A binder for this site on the RiboL-PSP-HEPN domain-containing protein from Bacillota faces a mixed surface. Aromatic and aliphatic side chains lie among many glutamates, so covering the nonpolar patches means approaching charges that are costly to take out of water.

The target sequence is: MSPRSSAVVFDTDKIAEAVEKIAQTVSSDISYPEIPEELFEVFAYLPELFQDGDEERYIEALSLAMQTSYENGLYQFAYMQYHMLFMTAIYFVLLKLYVLHHDEMDQALYYLLKDRYNEFFGKENTKDRQLYFGSFAAIGESDVFKLLHIVGMDTNLEGELKKLVKERNDYAHANGRLLLTSEEFFLEKIRNFNHCIDRVFALIKHDILQLYTSTLNDPDFYDPDIRAYLDPVQQIQEEIVKKYSFSRFELNWCRKFNIKQLESSENYASKKELHIALSKYYKELKSEL

The starting minibinder, 63 residues long, is: MDILAEIILRLLLQYIKVSSSSSSSSSERAKIKDVLLYFLRRFVRRYGEEGLEAVEPVLRFIR

Folding the sequences together gives this model.
């Protein structure tokens, strides 16, 4: 093979170097810091597939920054990157709610943004009223959580979410003070994020299952003569997982749906084929590439 | 610098250490494996067959 494709070769060479270094490390008594389990939890709430590669790179940059900050004992900075990953997961939830509860979400955005409402939907109107997860960053973080009232957020969860914003603001001030100097205290704060995102996901579970089942019942999705992709796994990947930014938890909920509930519906065989394809996709995520 | 490759390298090093330690739990290994696979899938999707060939030894190891 010609060495003229150095960019891709450089990336693969770095992985090969890692394997060789790991072989040497196993034969030596080297200690290096381990990333605690708490810092891995957010990724189960983030999308499995992305419509835009910039979204992938953003999450990757935050992940590396968080990991390297933690490795160097810079807990306040690792906290800040984790907060950004947490908000990213929340913003993807809000995107799904905009699809599911369009008129209510649109009305709420109108009131929250006031004079800025028309600016919210895109800088040069290159796409009609297109949102991406980062659009919600235009709303103050304590205000953006108010959108979750549409799915029944109670005052307790709202209070916990507001507390997270207040604490992040306290850590972000350039006041010459580092407040997160203890690993145990840092991990306590990370557990608070993980608890809150889990509670937010519990609020949307019913809606996600309804989105999934209503999509399965749509002829434009299931009918092999008119749907976008004939291959069922590709159809699921492109028209559900990527399109709605489904996380691993959301996929797990949908794969457990009892497909026999649609047994009497029109074209049940096509819907069952697609449901089986979702389960196959999920198993591939857990088992094999 | 390839950020994705750096993430994979760091996760792999930790997975190897946790897997060779008799004091680590199976739950800890499973969580690290899940995140490592999350980023490995992104690497393969981005770099195609060349990416898959590069990480194949890693995939065999973590199985």
């Amino acid at each position: 093979m010609s060495p003229r494709s150095s960019a891709v070769v450089f990336d693969t060479d770095k992985i090969a170097e890692a394997v060789e270094k790991i072989a040497q490390t196993v034969s030596s008594d080297i200690s290096y810091p381990e990333i605690p389990e708490e810092l891995f939890e957010v990724f189960a709430y983030l999308p499995e597939l992305f419509q835009d590669g910039d979204e992938e790179r953003y999450i990757e940059a935050l992940s590396l920054a968080m990991q390297t900050s933690y490795e160097n004992g810079l807990y306040q900075f690792a906290y800040m990157q984790y907060h950004m990953l947490f908000m990213t997961a929340i913003y993807f939830v809000l995107l799904k709610l905009y699809v599911l509860h369009h008129d209510e979400m649109d009305q709420a955005l109108y009131y929250l943004l006031k004079d800025r409402y028309n600016e919210f939907f895109g800088k040069e109107n290159t796409k009609d009223r297109q949102l991406y997860f980062g659009s919600f960053a235009a709303i103050g973080e304590s205000d953006v959580f108010k959108l979750l009232h549409i799915v029944g957020m109670d005052t307790n969860l709202e209070g916990e979410l507001k507390k997270l914003v207040k604490e992040r603001n306290d850590y972000a001030h350039a006041n010459g003070r580092l407040l997160l100097t203890s690993e145990e205290f840092f991990l306590e704060k990370i557990r608070n994020f993980n608890h809150c995102i889990d509670r937010v996901f519990a609020l949307i579970k019913h809606d996600i299952l309804q989105l999934y089942t209503s999509t399965l019942n749509d002829p434009d999705f299931y009918d092999p003569d008119i749907r976008a992709y004939l291959d069922p796994v590709q159809q699921i990947q492109e028209e559900i997982v990527k399109k709605y930014s489904f996380s691993r938890f959301e996929l797990n909920w949908c794969r457990k749906f009892n497909i026999k509930q649609l047994e009497s519906s029109e074209n049940y065989a096509s819907k069952k084929e697609l449901h089986i394809a979702l389960s196959k996709y999920y198993k591939e995520l857990k088992s094999e590439l | 610098m390839d950020i994705l490759a750096e993430i994979i390298l760091r996760l792999l090093l930790q997975y190897i250490k946790v897997s060779s330690s008799s004091s680590s739990s199976s739950s800890e290994r499973a969580k690290i494996k899940d995140v490592l696979l999350y980023f490995l899938r992104r690497f393969v999707r981005r770099y195609g067959e060349e990416g898959l060939e590069a990480v194949e030894p890693v995939l065999r190891f973590i199985r």

All structures and effects on binding here are computed, reflecting a prediction of the interface rather than a measurement. Each variant is made from and compared with the incumbent, the best design so far.

What happens when the binder takes Arg10 to Gln and Phe61 to Lys? Arg10, in helix 1, rests on target Leu64 and forms a salt bridge with Glu71, while Phe61, in helix 3, has no stable target contact.

Predicted binding is improved, and this variant becomes the incumbent. Gln10 hydrogen-bonds to target Thr68, and Lys61 lies against target Val19. The pose shifts, pairing binder Lys31 and Arg42 with target Glu41 and Glu56, respectively, and bringing binder Pro57 onto target Ala16. This reseating may explain the gain, though neither substitution can be credited alone.

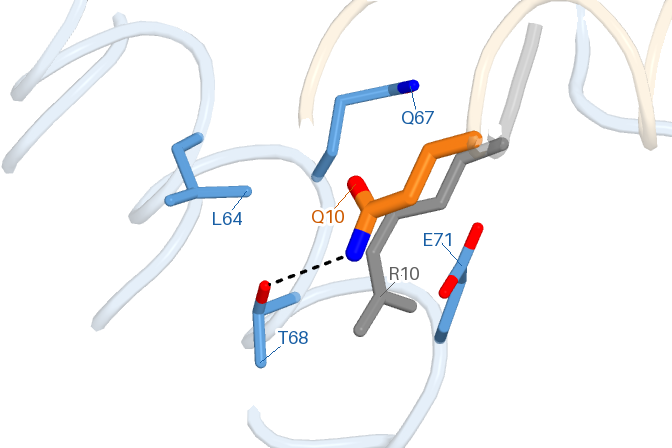
Binder Arg10 to Gln, with the old side chain gray, the new one orange, and target Leu64, Gln67, Thr68 and Glu71 blue. In every panel, a dashed line is a polar contact in that particular model; only those that persist from model to model count as bonds in the text.

How does the binder fare with Lys31 to Glu and Phe43 to Met, both in helix 2? Lys31 forms salt bridges with target Glu37 and Glu41, and Phe43 contacts target Phe10.

The predicted effect is negative, so the incumbent stays. The variant cannot be placed reliably on the target. A carboxylate facing glutamates probably brings repulsion, although losing the aromatic ring may also matter.

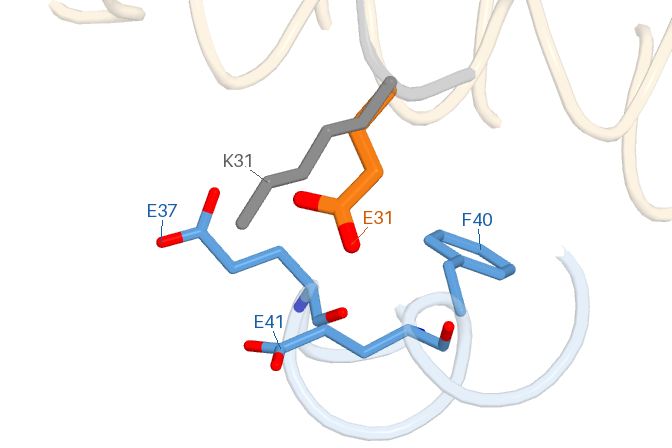
Binder Lys31 to Glu, beside target Glu37, Phe40 and Glu41.

What follows from Leu11 to Glu with Leu52 to Met? In binder helix 1, Leu11 sits against target Phe40; in helix 3, Leu52 only grazes target Leu289.

Predicted binding is reduced, and neither substitution is kept. No dependable pose emerges, but burying a charge against an aromatic ring is a plausible cost.

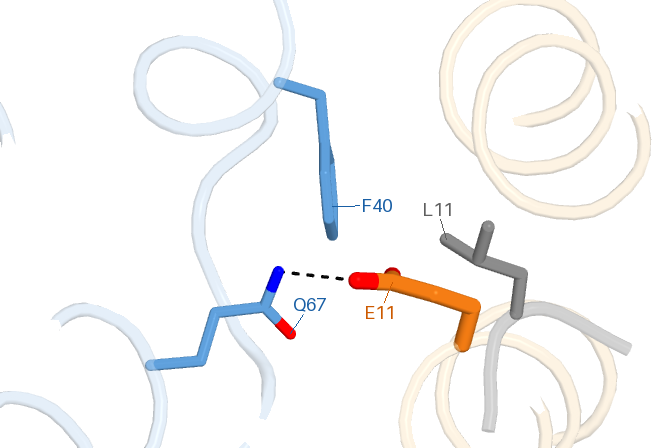
Binder Leu11 to Glu, near target Phe40 and Gln67.

What about Leu11 to Phe together with Val35 to Asp? Both binder residues touch target Phe40, and Val35, in helix 2, also meets target Phe43.

The predicted effect is strongly negative, and the incumbent stands. The binding geometry is uncertain. Aspartate probably suits this aromatic patch poorly, and the larger phenylalanine could crowd it.

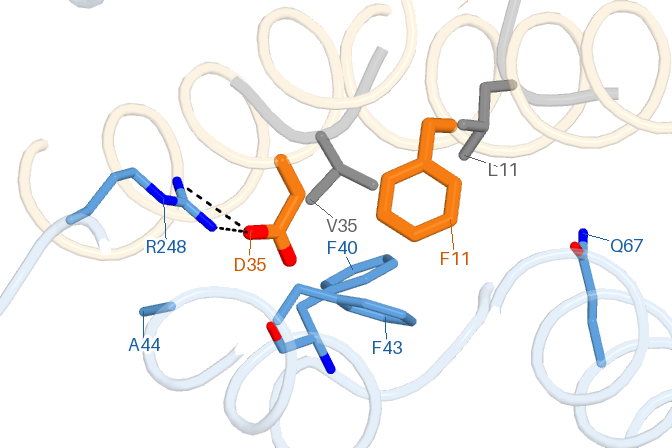
Binder Val35 to Asp and Leu11 to Phe, with target Phe40, Phe43, Ala44, Gln67 and Arg248.

How do Leu4 to Arg and Leu37 to Glu affect the binder? Leu4, early in helix 1, lies against target Glu60, while Leu37, in helix 2, brushes target Leu285, Lys286 and Ser287.

Predicted binding is greatly reduced, and the variant is dropped. Each new charge might seem to complement a target neighbour, but no trustworthy pose shows such pairing. The leucines may instead support the binder's fold or shield the interface from water.

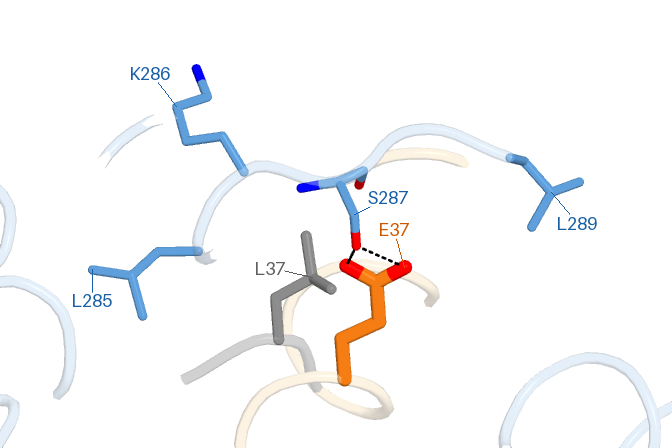
Binder Leu37 to Glu, near target Leu285, Lys286, Ser287 and Leu289.

What comes of Leu4 to Val with Arg42 to Ile? Binder Leu4 contacts target Glu60. Binder Arg42, in helix 2, hydrogen-bonds to the backbone of target Pro47 and Glu48 and pairs with Glu56.

Predicted binding is reduced, leaving the incumbent in place. Val4 still touches target Glu60, and Ile42 leans on target Glu56. As the pose shifts, binder Arg45 gains a hydrogen bond to the target's Glu48 backbone, while binder Gln10 loses its bond to target Thr68. Either substitution could underlie this rearrangement.

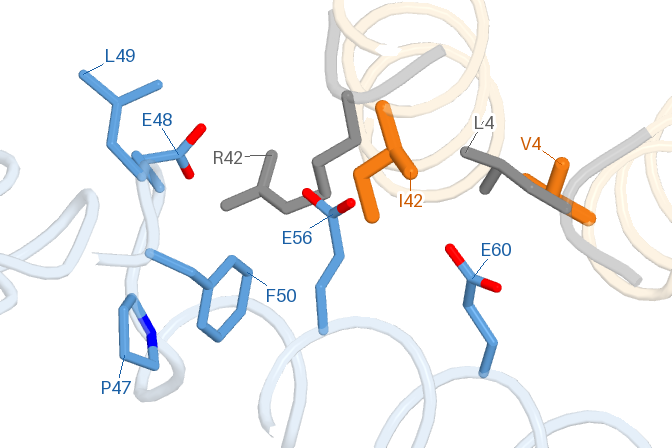
Binder Arg42 to Ile and Leu4 to Val, with target Pro47, Glu48, Glu56 and Glu60.

What is the effect of Glu6 to Arg and Leu12 to Ala, both in binder helix 1? Glu6 rests against target Leu64, and Leu12 against target Val19.

The predicted effect is negative, and both are discarded. The complex is too uncertain to read contacts from. Alanine may be too short to cover target Val19, though the charge reversal could also contribute.

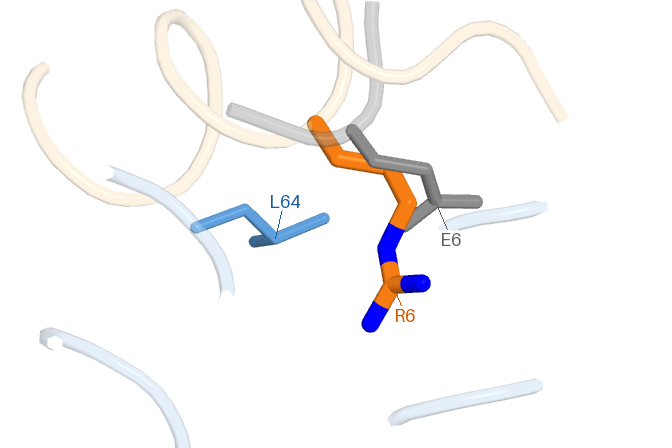
Binder Glu6 to Arg, beside target Leu64.

How does the binder respond to Leu11 to Met and Arg42 to Glu? Leu11 meets target Phe40, while Arg42 engages target Glu56 and the backbone of Pro47 and Glu48.

Predicted binding is sharply reduced, so the incumbent remains. No reliable placement is found. Glutamate cannot donate hydrogen bonds to backbone carbonyls and would probably repel the nearby acids; methionine's share is unknown.

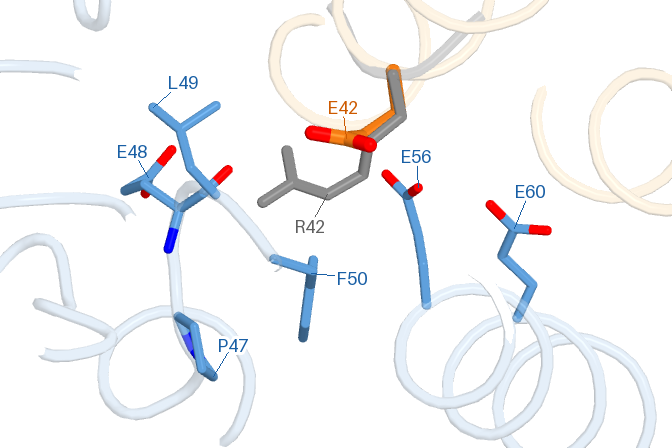
Binder Arg42 to Glu, laid onto the earlier design's pose, with target Pro47, Glu48, Glu56 and Glu60.

What do Asp2 to Glu and Lys17 to Leu do together? Asp2, in the binder's opening loop, skims target Val9 and Phe10. Lys17, in helix 1, makes only glancing contact with target Val26, Tyr32, Pro33 and Glu34.

Predicted binding is greatly improved, giving a new incumbent. Glu2 now rests on target Val9 and Phe10, and Leu17 settles against target Val26 and Tyr32. Longer reach at position 2 and a better nonpolar match at position 17 could both help.

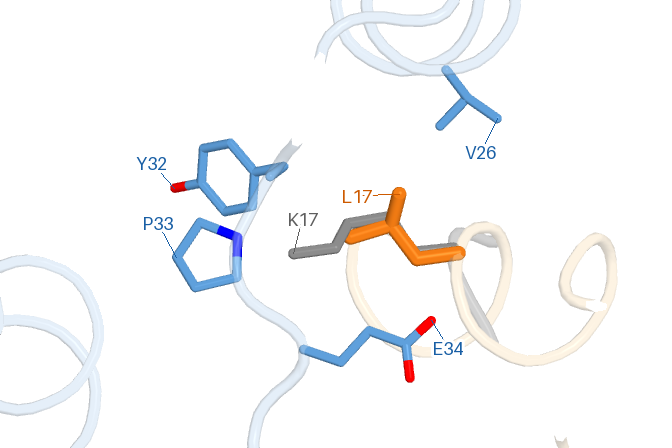
Binder Lys17 to Leu, with target Val26, Tyr32, Pro33 and Glu34.

What results from Ile3 to Thr and Leu13 to Phe in binder helix 1? Ile3 touches target Glu60 and Leu64, and Leu13 touches target Ile22 and Tyr32.

The predicted effect is strongly negative, and the variant is set aside. Thr3 keeps the same neighbours, but Phe13 retains only target Tyr32. Binder Glu2 also loses target Val9 and Phe10, and binder Leu12 loses target Val19. The bulky ring may lift the helix, while threonine offers less nonpolar surface.

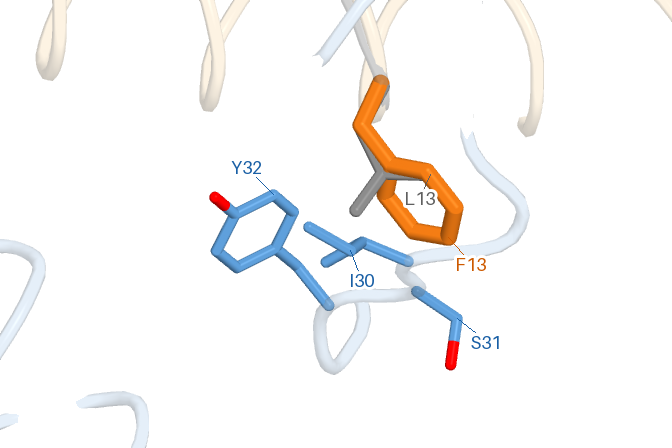
Binder Leu13 to Phe, with the old binder laid onto the new pose, near target Ile30, Ser31 and Tyr32.

What if Ser20 to Lys accompanies Arg42 to Ile? Binder Ser20, in helix 1, scarcely reaches target Val26. In this incumbent, Arg42 hydrogen-bonds to the backbone of target Pro47 and Glu48.

The predicted effect is positive, and both substitutions are carried forward. Lys20 lies along target Val26, presumably using its methylene groups, and binder Phe39 gains target Ile59. Ile42 only brushes target Glu56 and Glu60, and binder Glu2 loses target Phe10. Arginine thus appears dispensable here, and the earlier loss with Ile42 may reflect Val4 or the different background.

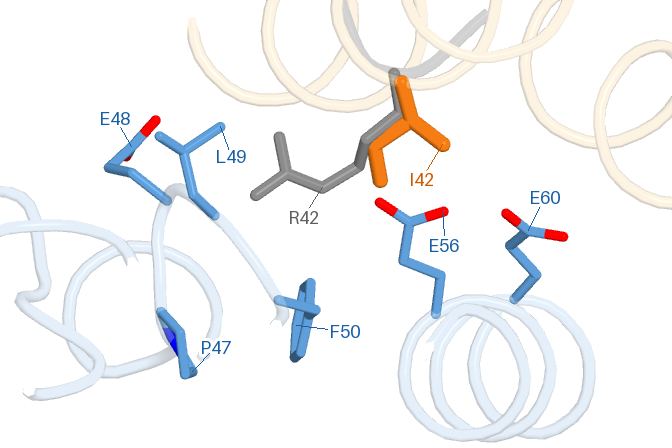
Binder Arg42 to Ile, near target Pro47, Glu48, Glu56 and Glu60.

How does a variant with Glu6 to Gln and Glu50 to Gly compare? Binder Glu6 contacts target Leu64, and Glu50, in binder helix 3, forms a salt bridge with target Arg4.

Predicted binding is greatly reduced, and the incumbent holds. Gln6 stays against target Leu64, but Gly50 hardly meets target Arg4. The lost salt bridge and glycine's tendency to loosen helices are likely factors, though neutralising position 6 may matter too.

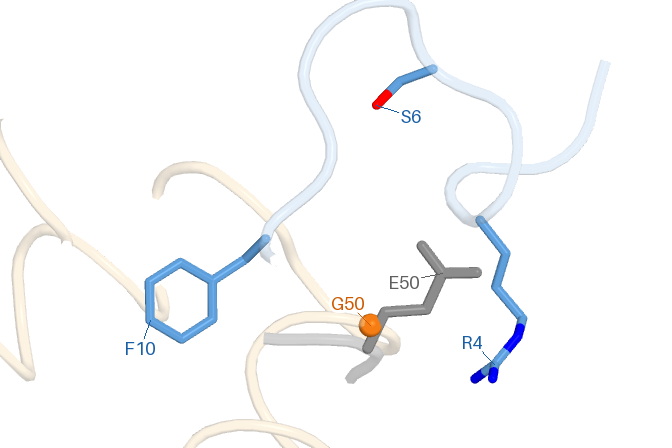
Binder Glu50 to Gly, with target Arg4, Ser6 and Phe10.

Where do Leu4 to Val and Lys31 to Leu leave the binder? Leu4 adjoins target Glu60, while Lys31 lies across target Phe40 and pairs with Glu37 and Glu41.

The predicted effect is strongly negative, so neither is adopted. The pose cannot be established. Leucine cannot form lysine's salt bridges, which offers one explanation, but Val4 also appears in an earlier losing variant.

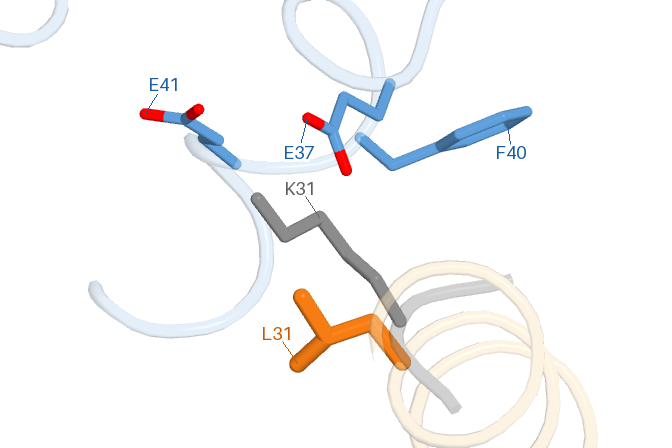
Binder Lys31 to Leu, laid onto the earlier design's pose, with target Glu37, Phe40 and Glu41.

What happens with Glu6 to Ile and Ile42 to His? Binder Glu6 rests on target Leu64, and binder Ile42 lightly touches target Glu56 and Glu60.

Predicted binding is sharply reduced, and the incumbent is retained. With no credible pose, contacts do not explain the loss.

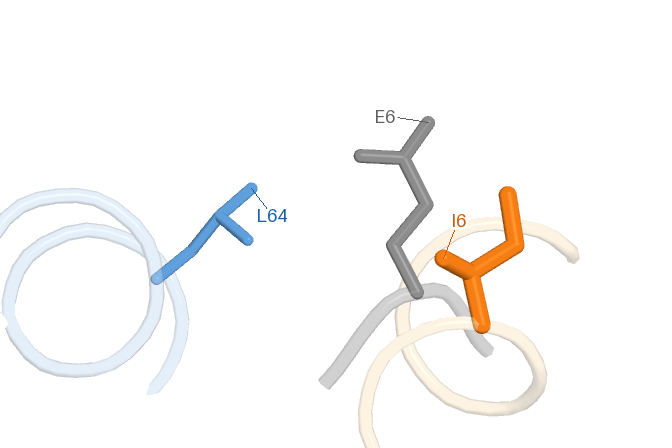
Binder Glu6 to Ile, laid onto the earlier design's pose, beside target Leu64.

The best design overall carries Asp2 to Glu, Arg10 to Gln, Lys17 to Leu, Ser20 to Lys, Arg42 to Ile and Phe61 to Lys. Its predicted binding is greatly improved over the start, and its interface is modelled with confidence.

Its sequence is: MEILAEIILQLLLQYILVSKSSSSSSSERAKIKDVLLYFLRIFVRRYGEEGLEAVEPVLRKIR

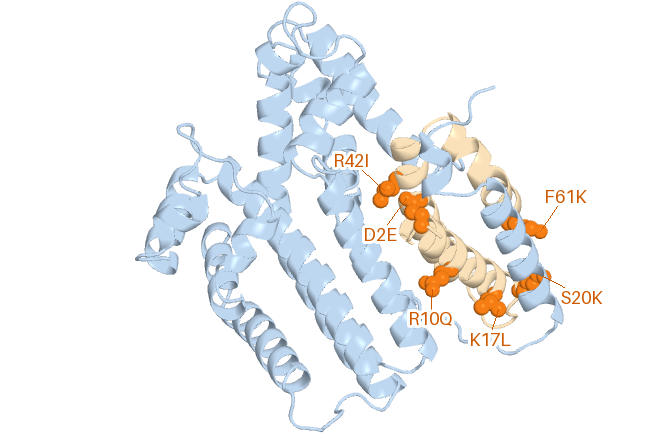
The final complex, with the target pale blue, the binder pale orange, and side chains that differ from the start as orange spheres.

The predictions favor a binder with well-fitted nonpolar side chains: Leu11 and Val35 against target Phe40, Leu12 against target Val19, and Leu13 and Leu17 across target Ile22, Val26 and Tyr32. Long side chains at binder positions 2, 20 and 61 reach target Val9, Val26 and Val19, respectively. The favored polar partners are binder Gln10 for target Thr68, binder Lys31 for target Glu37 and Glu41, and binder Glu50 for target Arg4.

Because the substitutions come in pairs, advice on single positions remains an inference. The predictions favor keeping binder Ile3, Leu4, Glu6 and Leu37, and they can accept isoleucine at 42. They argue against acids at binder positions 11, 31, 35 and 42, aromatic bulk at 11 and 13, and trimming 12 to alanine or 50 to glycine.